Changes to a minibinder against an Actinocorallia protein

The target was the sigma 54 modulation/S30EA-like ribosomal protein from Actinocorallia.

Target sequence: MGPVTVHPGNRITPAMAAHAEARVAELLDGLGEPVLDATVRLSVLPDRGLPRPARARVSVRLRGRRVRAHAQAASPHGAVELMRARLAERLLRLG

Starting binder sequence: MTPEERRKIREKVVELARKEEPSVNDDDANVILDILDTQLDAVMEAFKGEPGVTPKMIVEAVIEILERQLKYLDEEMRPLNELLIKVLKKITGQ

Computed backbone of the complex, before any changes:
Amino acid sequence: MGPVTVHPGNRITPAMAAHAEARVAELLDGLGEPVLDATVRLSVLPDRGLPRPARARVSVRLRGRRVRAHAQAASPHGAVELMRARLAERLLRLG
Amino acid sequence: MTPEERRKIREKVVELARKEEPSVNDDDANVILDILDTQLDAVMEAFKGEPGVTPKMIVEAVIEILERQLKYLDEEMRPLNELLIKVLKKITGQ
């Protein structure tokens, strides 16, 4: 449906990947300029000693520039939400 | 770590990262700060309530986590993390 491609990694359920796709697509649908593509990468790092092993990152390609955001959290859901918040903030700053 | 101390660390990280690697643009700096902020939050939560914790101790713990994670990173993320580690070591005097 949207231009958002999600690459789920280790321990990322299909439901979590679909959630990430929807949350990013919702944000991009509100943007006033064309989005050429958007890629989301999710994973859970296998090191149990890490305090925030869930990772989410996004790269959005717009005409002539790229906007990225990265987050880690205790859970995939938390990582997606933090990554989205950071992406939203950066997209709002675009003139 | 106070909000002011955190702000100074964030500013110094970007300054030193661009000095070390002049090709760092605003988008790279955003991602570097995302990585830093994530680990600062994690370390500060882990030290919550402990007496005698200094900003230096917090940054040293961040360095340890970043070094531990390096082997899991792809070729896009590994250079940004390595740069952040190098800069943080300069800030702490390592």
């Amino acid at each position: 449906m949207g231009p958002v491609t999600v690459h789920p990694g280790n321990r990322i359920t299909p439901a979590m990947a679909a959630h990430a796709e929807a949350r990013v697509a919702e944000l991009l649908d509100g943007l006033g300029e064309p989005v050429l593509d958007a890629t989301v990468r999710l994973s859970v790092l296998p090191d149990r000693g890490l305090p925030r092993p869930a990772r989410a990152r996004v790269s959005v390609r717009l005409r002539g520039r790229r906007v990225r955001a990265h987050a880690q959290a205790a859970s995939p859901h938390g990582a997606v939400e933090l990554m989205r918040a950071r992406l939203a903030e950066r997209l709002l700053r675009l003139g | 770590m106070t909000p002011e101390e955190r702000r100074k660390i964030r500013e110094k990280v970007v300054e030193l990262a661009r000095k070390e690697e002049p090709s760092v643009n605003d988008d790279d700096a955003n991602v570097i700060l995302d990585i830093l902020d994530t680990q600062l939050d994690a370390v500060m939560e882990a030290f919550k309530g402990e007496p005698g914790v200094t900003p230096k101790m917090i940054v040293e713990a961040v360095i340890e986590i970043l070094e531990r994670q390096l082997k899991y990173l792809d070729e896009e993320m590994r250079p940004l993390n390595e740069l952040l580690i190098k800069v943080l070591k300069k800030i702490t005097g390592q």

All structures and outcomes described here are predictions from a structural model, and none was verified by measurement.

The first mutant, P79K, replaced a helix 4 proline that had no lasting contact with the target. Carrying it, the binder was predicted to bind about as well as the starting design, which remained the reference, the best design so far and the basis for each new mutant. The lysine found no steady partner either, and the loss of a salt bridge from binder E76 to target R57 appeared tolerable.

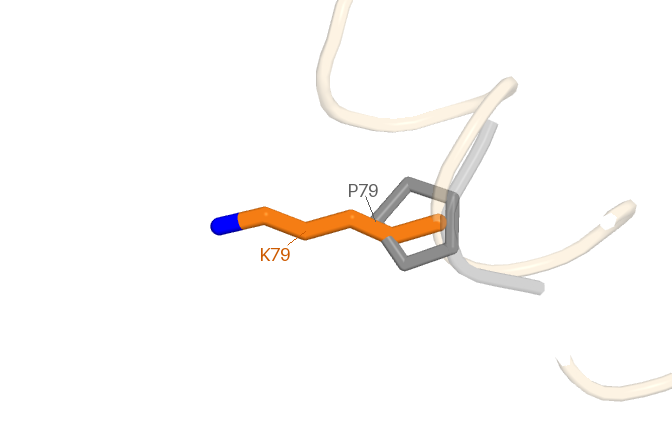
P79K is shown with the old side chain in gray and the new in orange; target residues, blue in close-ups, are too distant to appear here. Here and below, any dashes link polar atoms that lie close in one sampled model; the description keeps to bonds found in a majority of the models.

I35T changed a helix 2 isoleucine that rested against target H70. For this mutant, predicted binding strength fell sharply. Threonine only grazed the histidine, suggesting that a smaller, more polar side chain could not supply the nonpolar cover the ring needed.

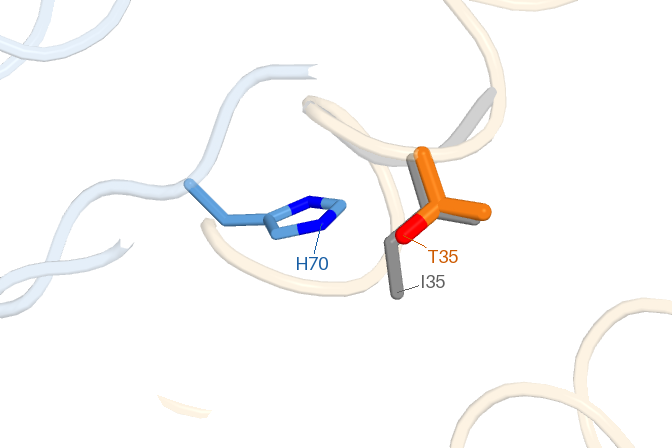
I35T is shown with target H70.

D34R reversed the charge of a helix 2 aspartate that formed salt bridges with target R86 and R90 and a hydrogen bond to the backbone of target H70. The result was a steep decline in predicted binding. The mutant could not be placed reliably on the target, so its contacts were unknown, but repulsion between arginines was a likely cause.

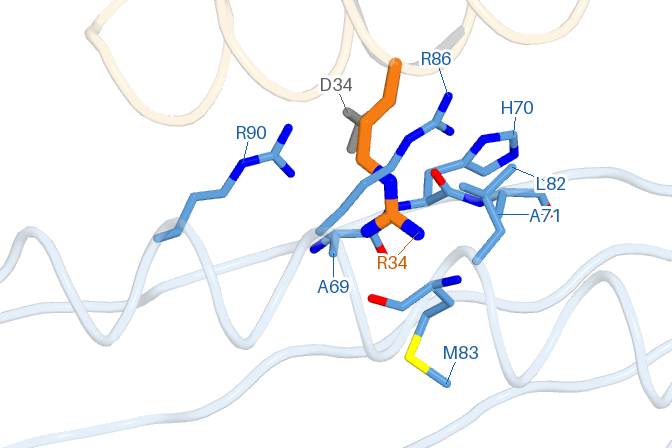
D34R is overlaid on the reference pose, with target H70, R86 and R90 among the residues drawn.

Y72L replaced a helix 3 tyrosine lying against the target loop residues L45, P46 and D47. Introducing it greatly lowered the computed affinity. Leucine reached the same residues, but binder D27 lost its hydrogen bond and salt bridge to target R68, and binder D34 its salt bridge to target R86, while some new contacts formed elsewhere. The broad aromatic ring may have helped seat the whole binder.

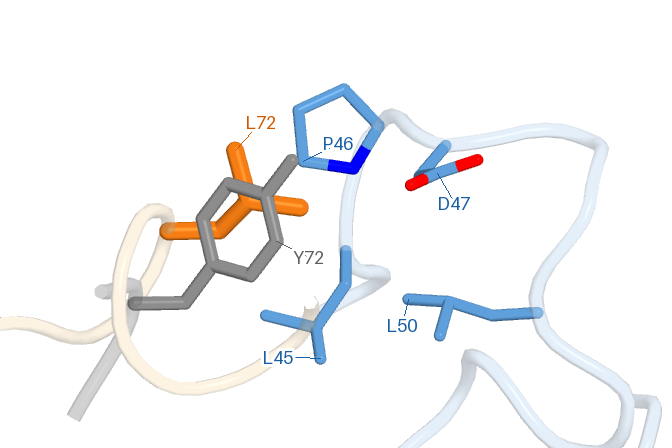
Y72L is shown with target L45, P46, D47 and L50.

V31A shortened a helix 2 valine that touched target R68. Adding this change was predicted to make binding much weaker. Alanine made no stable contact, and binder I35 lost touch with target H70, so the valine probably supported its neighbour's packing as well as its own.

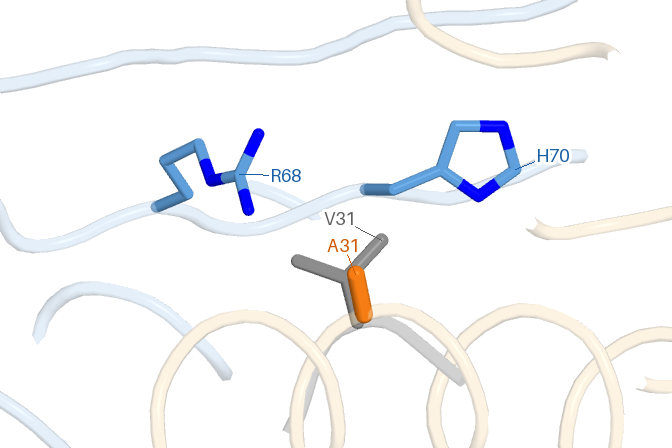
V31A is shown with target R68 and H70.

D37E lengthened a helix 2 aspartate that only brushed target R86. With glutamate there, the binder was essentially unchanged in modelled binding, and the change was not kept. The contact remained marginal, which suggested that neither acid contributed much.

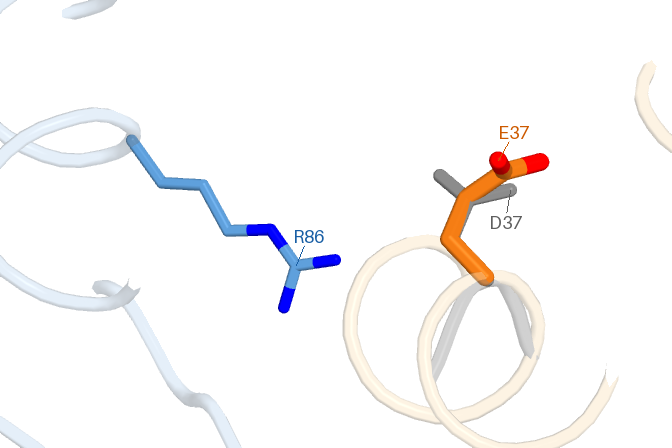
D37E is shown with target R86.

D74N neutralized a binder loop aspartate that formed a salt bridge with target R57. For this mutant, the expected strength of binding shrank. Asparagine hardly touched the arginine despite its similar size, pointing to charge as the useful property.

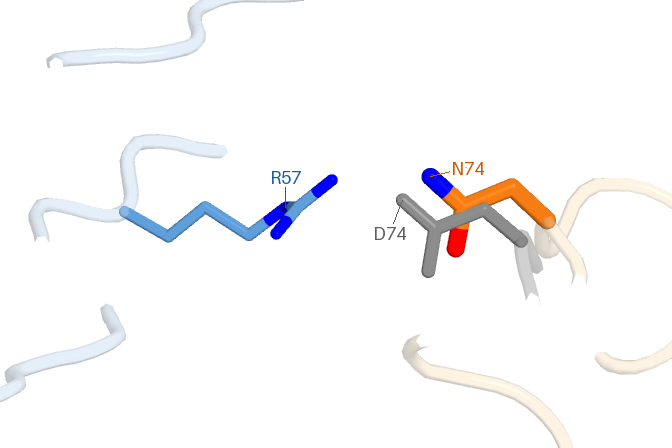
D74N is shown with target R57.

T38D replaced a helix 2 threonine that lay against target Q72 and hydrogen-bonded to target R86. What followed was an improvement in predicted binding, and this mutant became the reference. The aspartate formed salt bridges with target R52 and R86, fitted against target A71 and Q72, and hydrogen-bonded to the Q72 backbone. Both the complementary charge and the bond to the target strand were plausible sources of the gain.

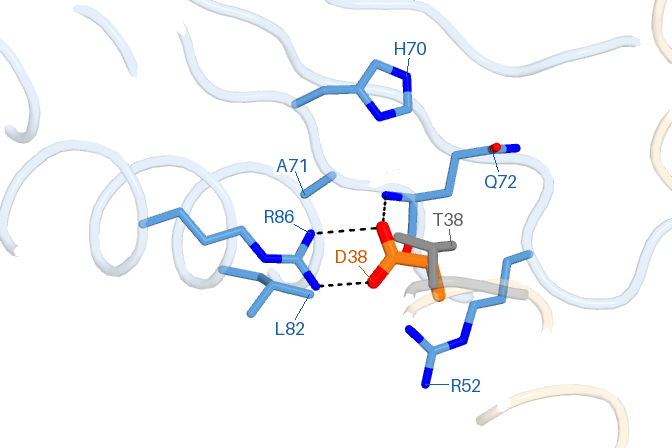
T38D is shown with target residues including R52, A71, Q72 and R86.

M77I changed a helix 4 methionine that leaned on target R57 and H70. Introducing it left the computed affinity about level, and methionine was retained. Isoleucine held the same contacts, so either hydrophobic side chain seemed adequate. New contacts from binder L73 and D74 to target R55 brought no evident benefit.

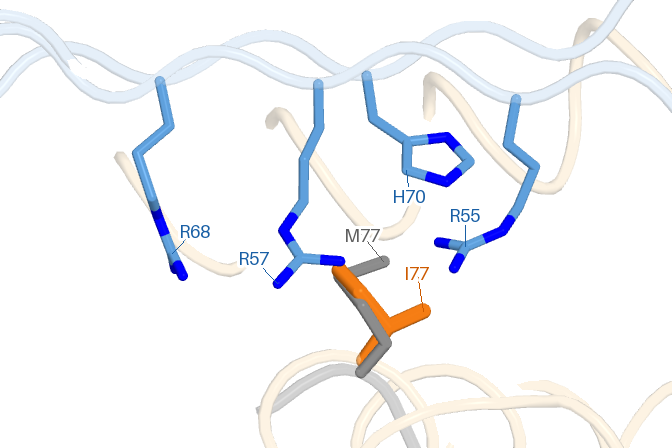
M77I is shown with target R55, R57, R68 and H70.

R68W replaced the binder's own R68, in helix 3, which ran along target D47, G49 and L50 and formed a salt bridge with D47. This change was expected to weaken binding. Tryptophan settled against target R48 and L50, while binder I65 lost contact with target P51, and binder Y72 with target D47. The rigid, uncharged ring apparently suited this loop less well than a flexible cation.

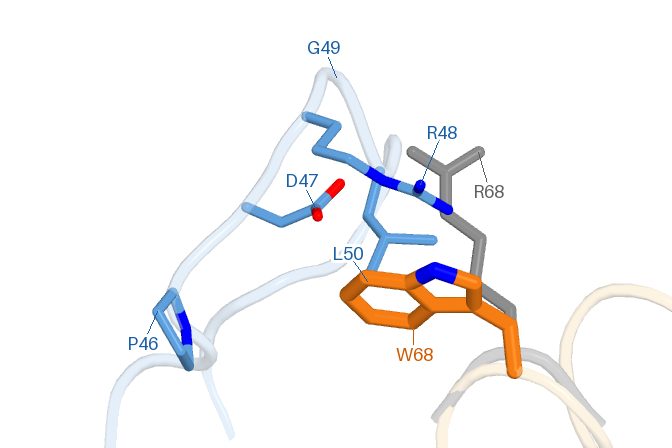
Binder R68W is shown with target P46, D47, R48, G49 and L50.

V31A was next made in the reference containing T38D, where the valine still touched target R68. Carrying it, the binder was impaired in predicted binding. Alanine now met target H70 instead, but binder I35 lost that histidine, binder D27 its hydrogen bond to the target R68 backbone, and binder D38 its contact with target A71. Valine's bulk again seemed to support the surrounding interface.

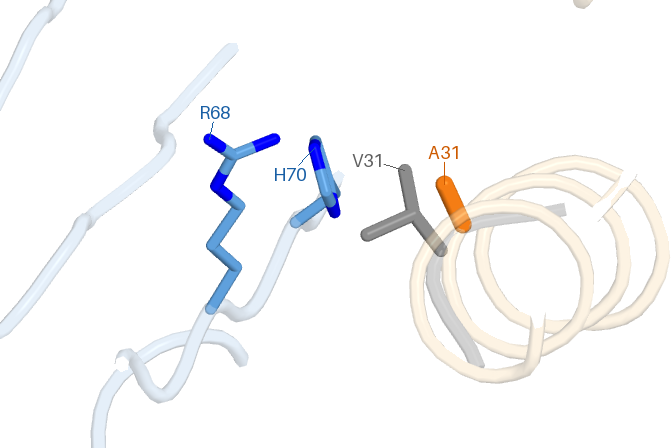
V31A is shown in the T38D background with target R68 and H70.

D34E lengthened the binder aspartate that paired with target R86 and R90 and touched target H70. For this mutant, modelled binding strength dropped. Glutamate kept the hydrogen bond to the H70 backbone and the R90 salt bridge, but lost the R86 salt bridge and the packing against H70. Binder D38 also parted from target A71. The site therefore appeared to require a particular reach as well as a negative charge.

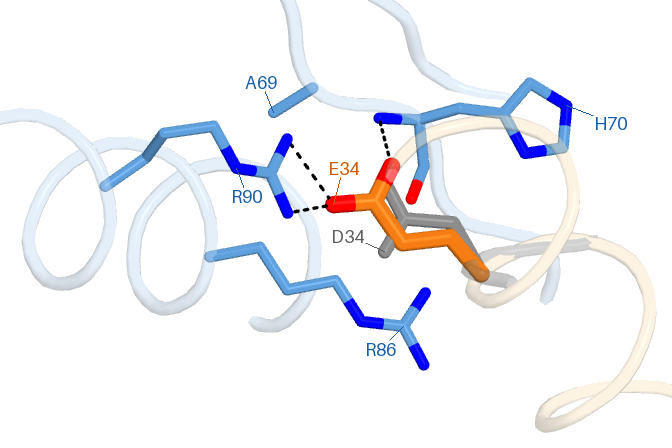
D34E is shown with target A69, H70, R86 and R90.

N30E changed a helix 2 asparagine that rested on target R90. It produced no clear shift in predicted binding and was not kept. Glutamate preserved the contact and added salt bridges to target R90 and R93. Such pairs can yield little when they merely replace favorable interactions with water, which may have happened here.

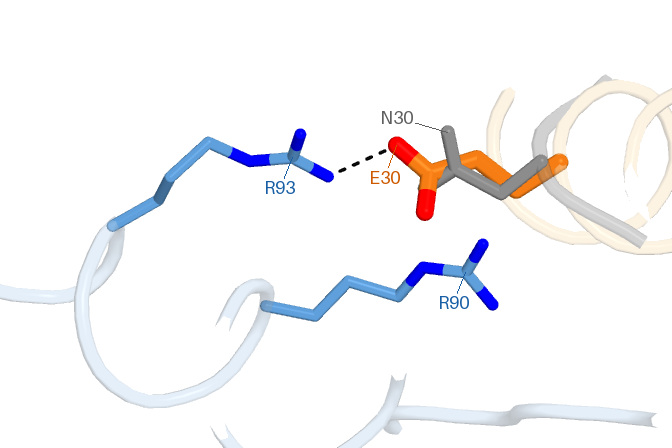
N30E is shown with target R90 and R93.

N30V put a nonpolar side chain in place of the same asparagine beside target R90. Introducing it roughly maintained the computed affinity, and the reference stood. Valine still touched R90, although binder D27 lost its hydrogen bond and salt bridge to target R68. Position 30 thus seemed tolerant of quite different chemistries.

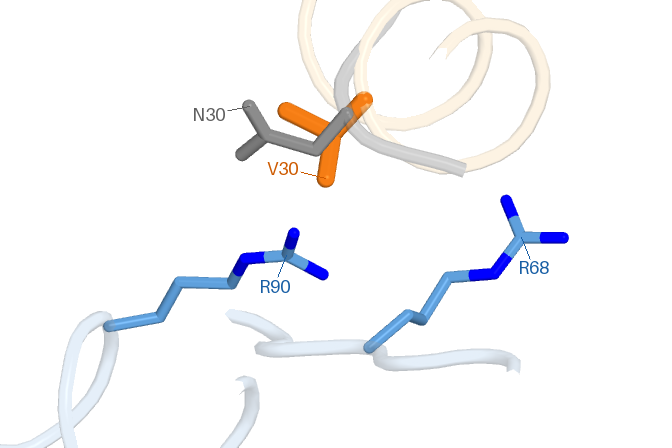
N30V is shown with target R68 and R90.

L73D replaced a binder loop leucine that scarcely reached target R55. Adding it was predicted to make binding tighter, and it joined T38D in the reference. The aspartate formed a salt bridge with R55, probably turning a nearly idle position into a useful one. Binder D38 lost its contact with target A71, which was apparently dispensable.

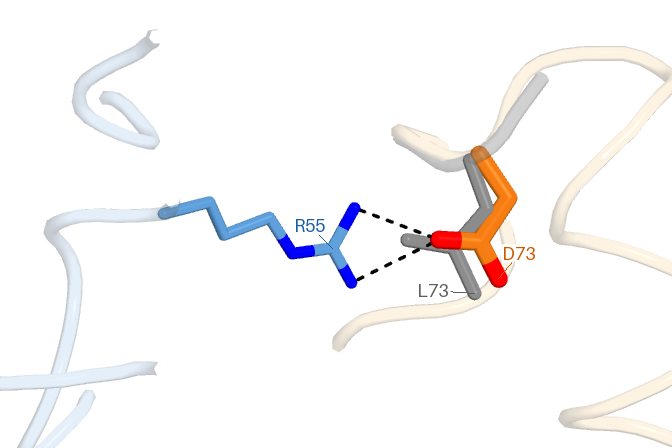
L73D is shown with target R55.

D38N neutralized the binder aspartate that paired with target R52 and R86 and bonded to the backbone of target Q72. Carrying it, the binder was about equal to the reference in predicted binding, so aspartate stayed. Asparagine gave up the salt bridges but kept the backbone bond, touched target A71 and Q72, and hydrogen-bonded to target H70 and R86. Meanwhile, binder D41 paired with target R52, and binder I35 lost contact with target H70. The advantage over threonine may therefore have lain in the backbone bond, although the new interactions could also have compensated for the missing charge.

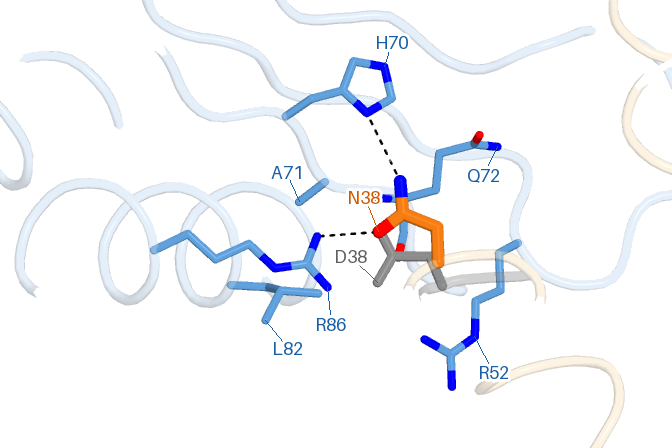
D38N is shown with target residues including R52, H70, A71, Q72 and R86.

The best design overall was T38D/L73D, which was predicted to bind far better than the starting binder.

Final binder sequence: MTPEERRKIREKVVELARKEEPSVNDDDANVILDILDDQLDAVMEAFKGEPGVTPKMIVEAVIEILERQLKYDDEEMRPLNELLIKVLKKITGQ

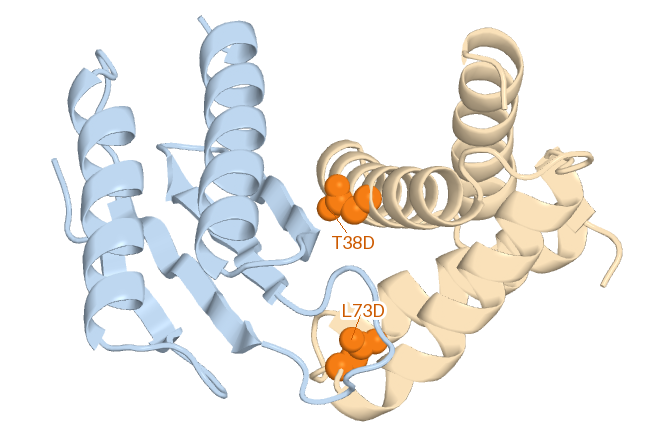
The final complex is shown with the target in pale blue, the binder in pale orange and the T38D/L73D side chains as orange spheres.

The predictions favored a binder that met this target's arginines with well-placed acids: aspartate at binder position 34 for target R86 and R90, at 73 for target R55, and at 74 for target R57. At binder position 38 they favored aspartate or asparagine, each able to hydrogen-bond to the backbone of target Q72. Alongside these polar contacts, binder V31 and I35 supplied nonpolar bulk against target R68 and H70, while the binder's aromatic Y72 and positively charged R68 held the target loop around D47.

Binder positions 30, 37, 77 and 79 tolerated the changes tried, and extra salt bridges did not always help. The predictions argued against shrinking binder V31 or I35, replacing Y72 with leucine or R68 with tryptophan, neutralizing D74, and lengthening D34 or reversing its charge.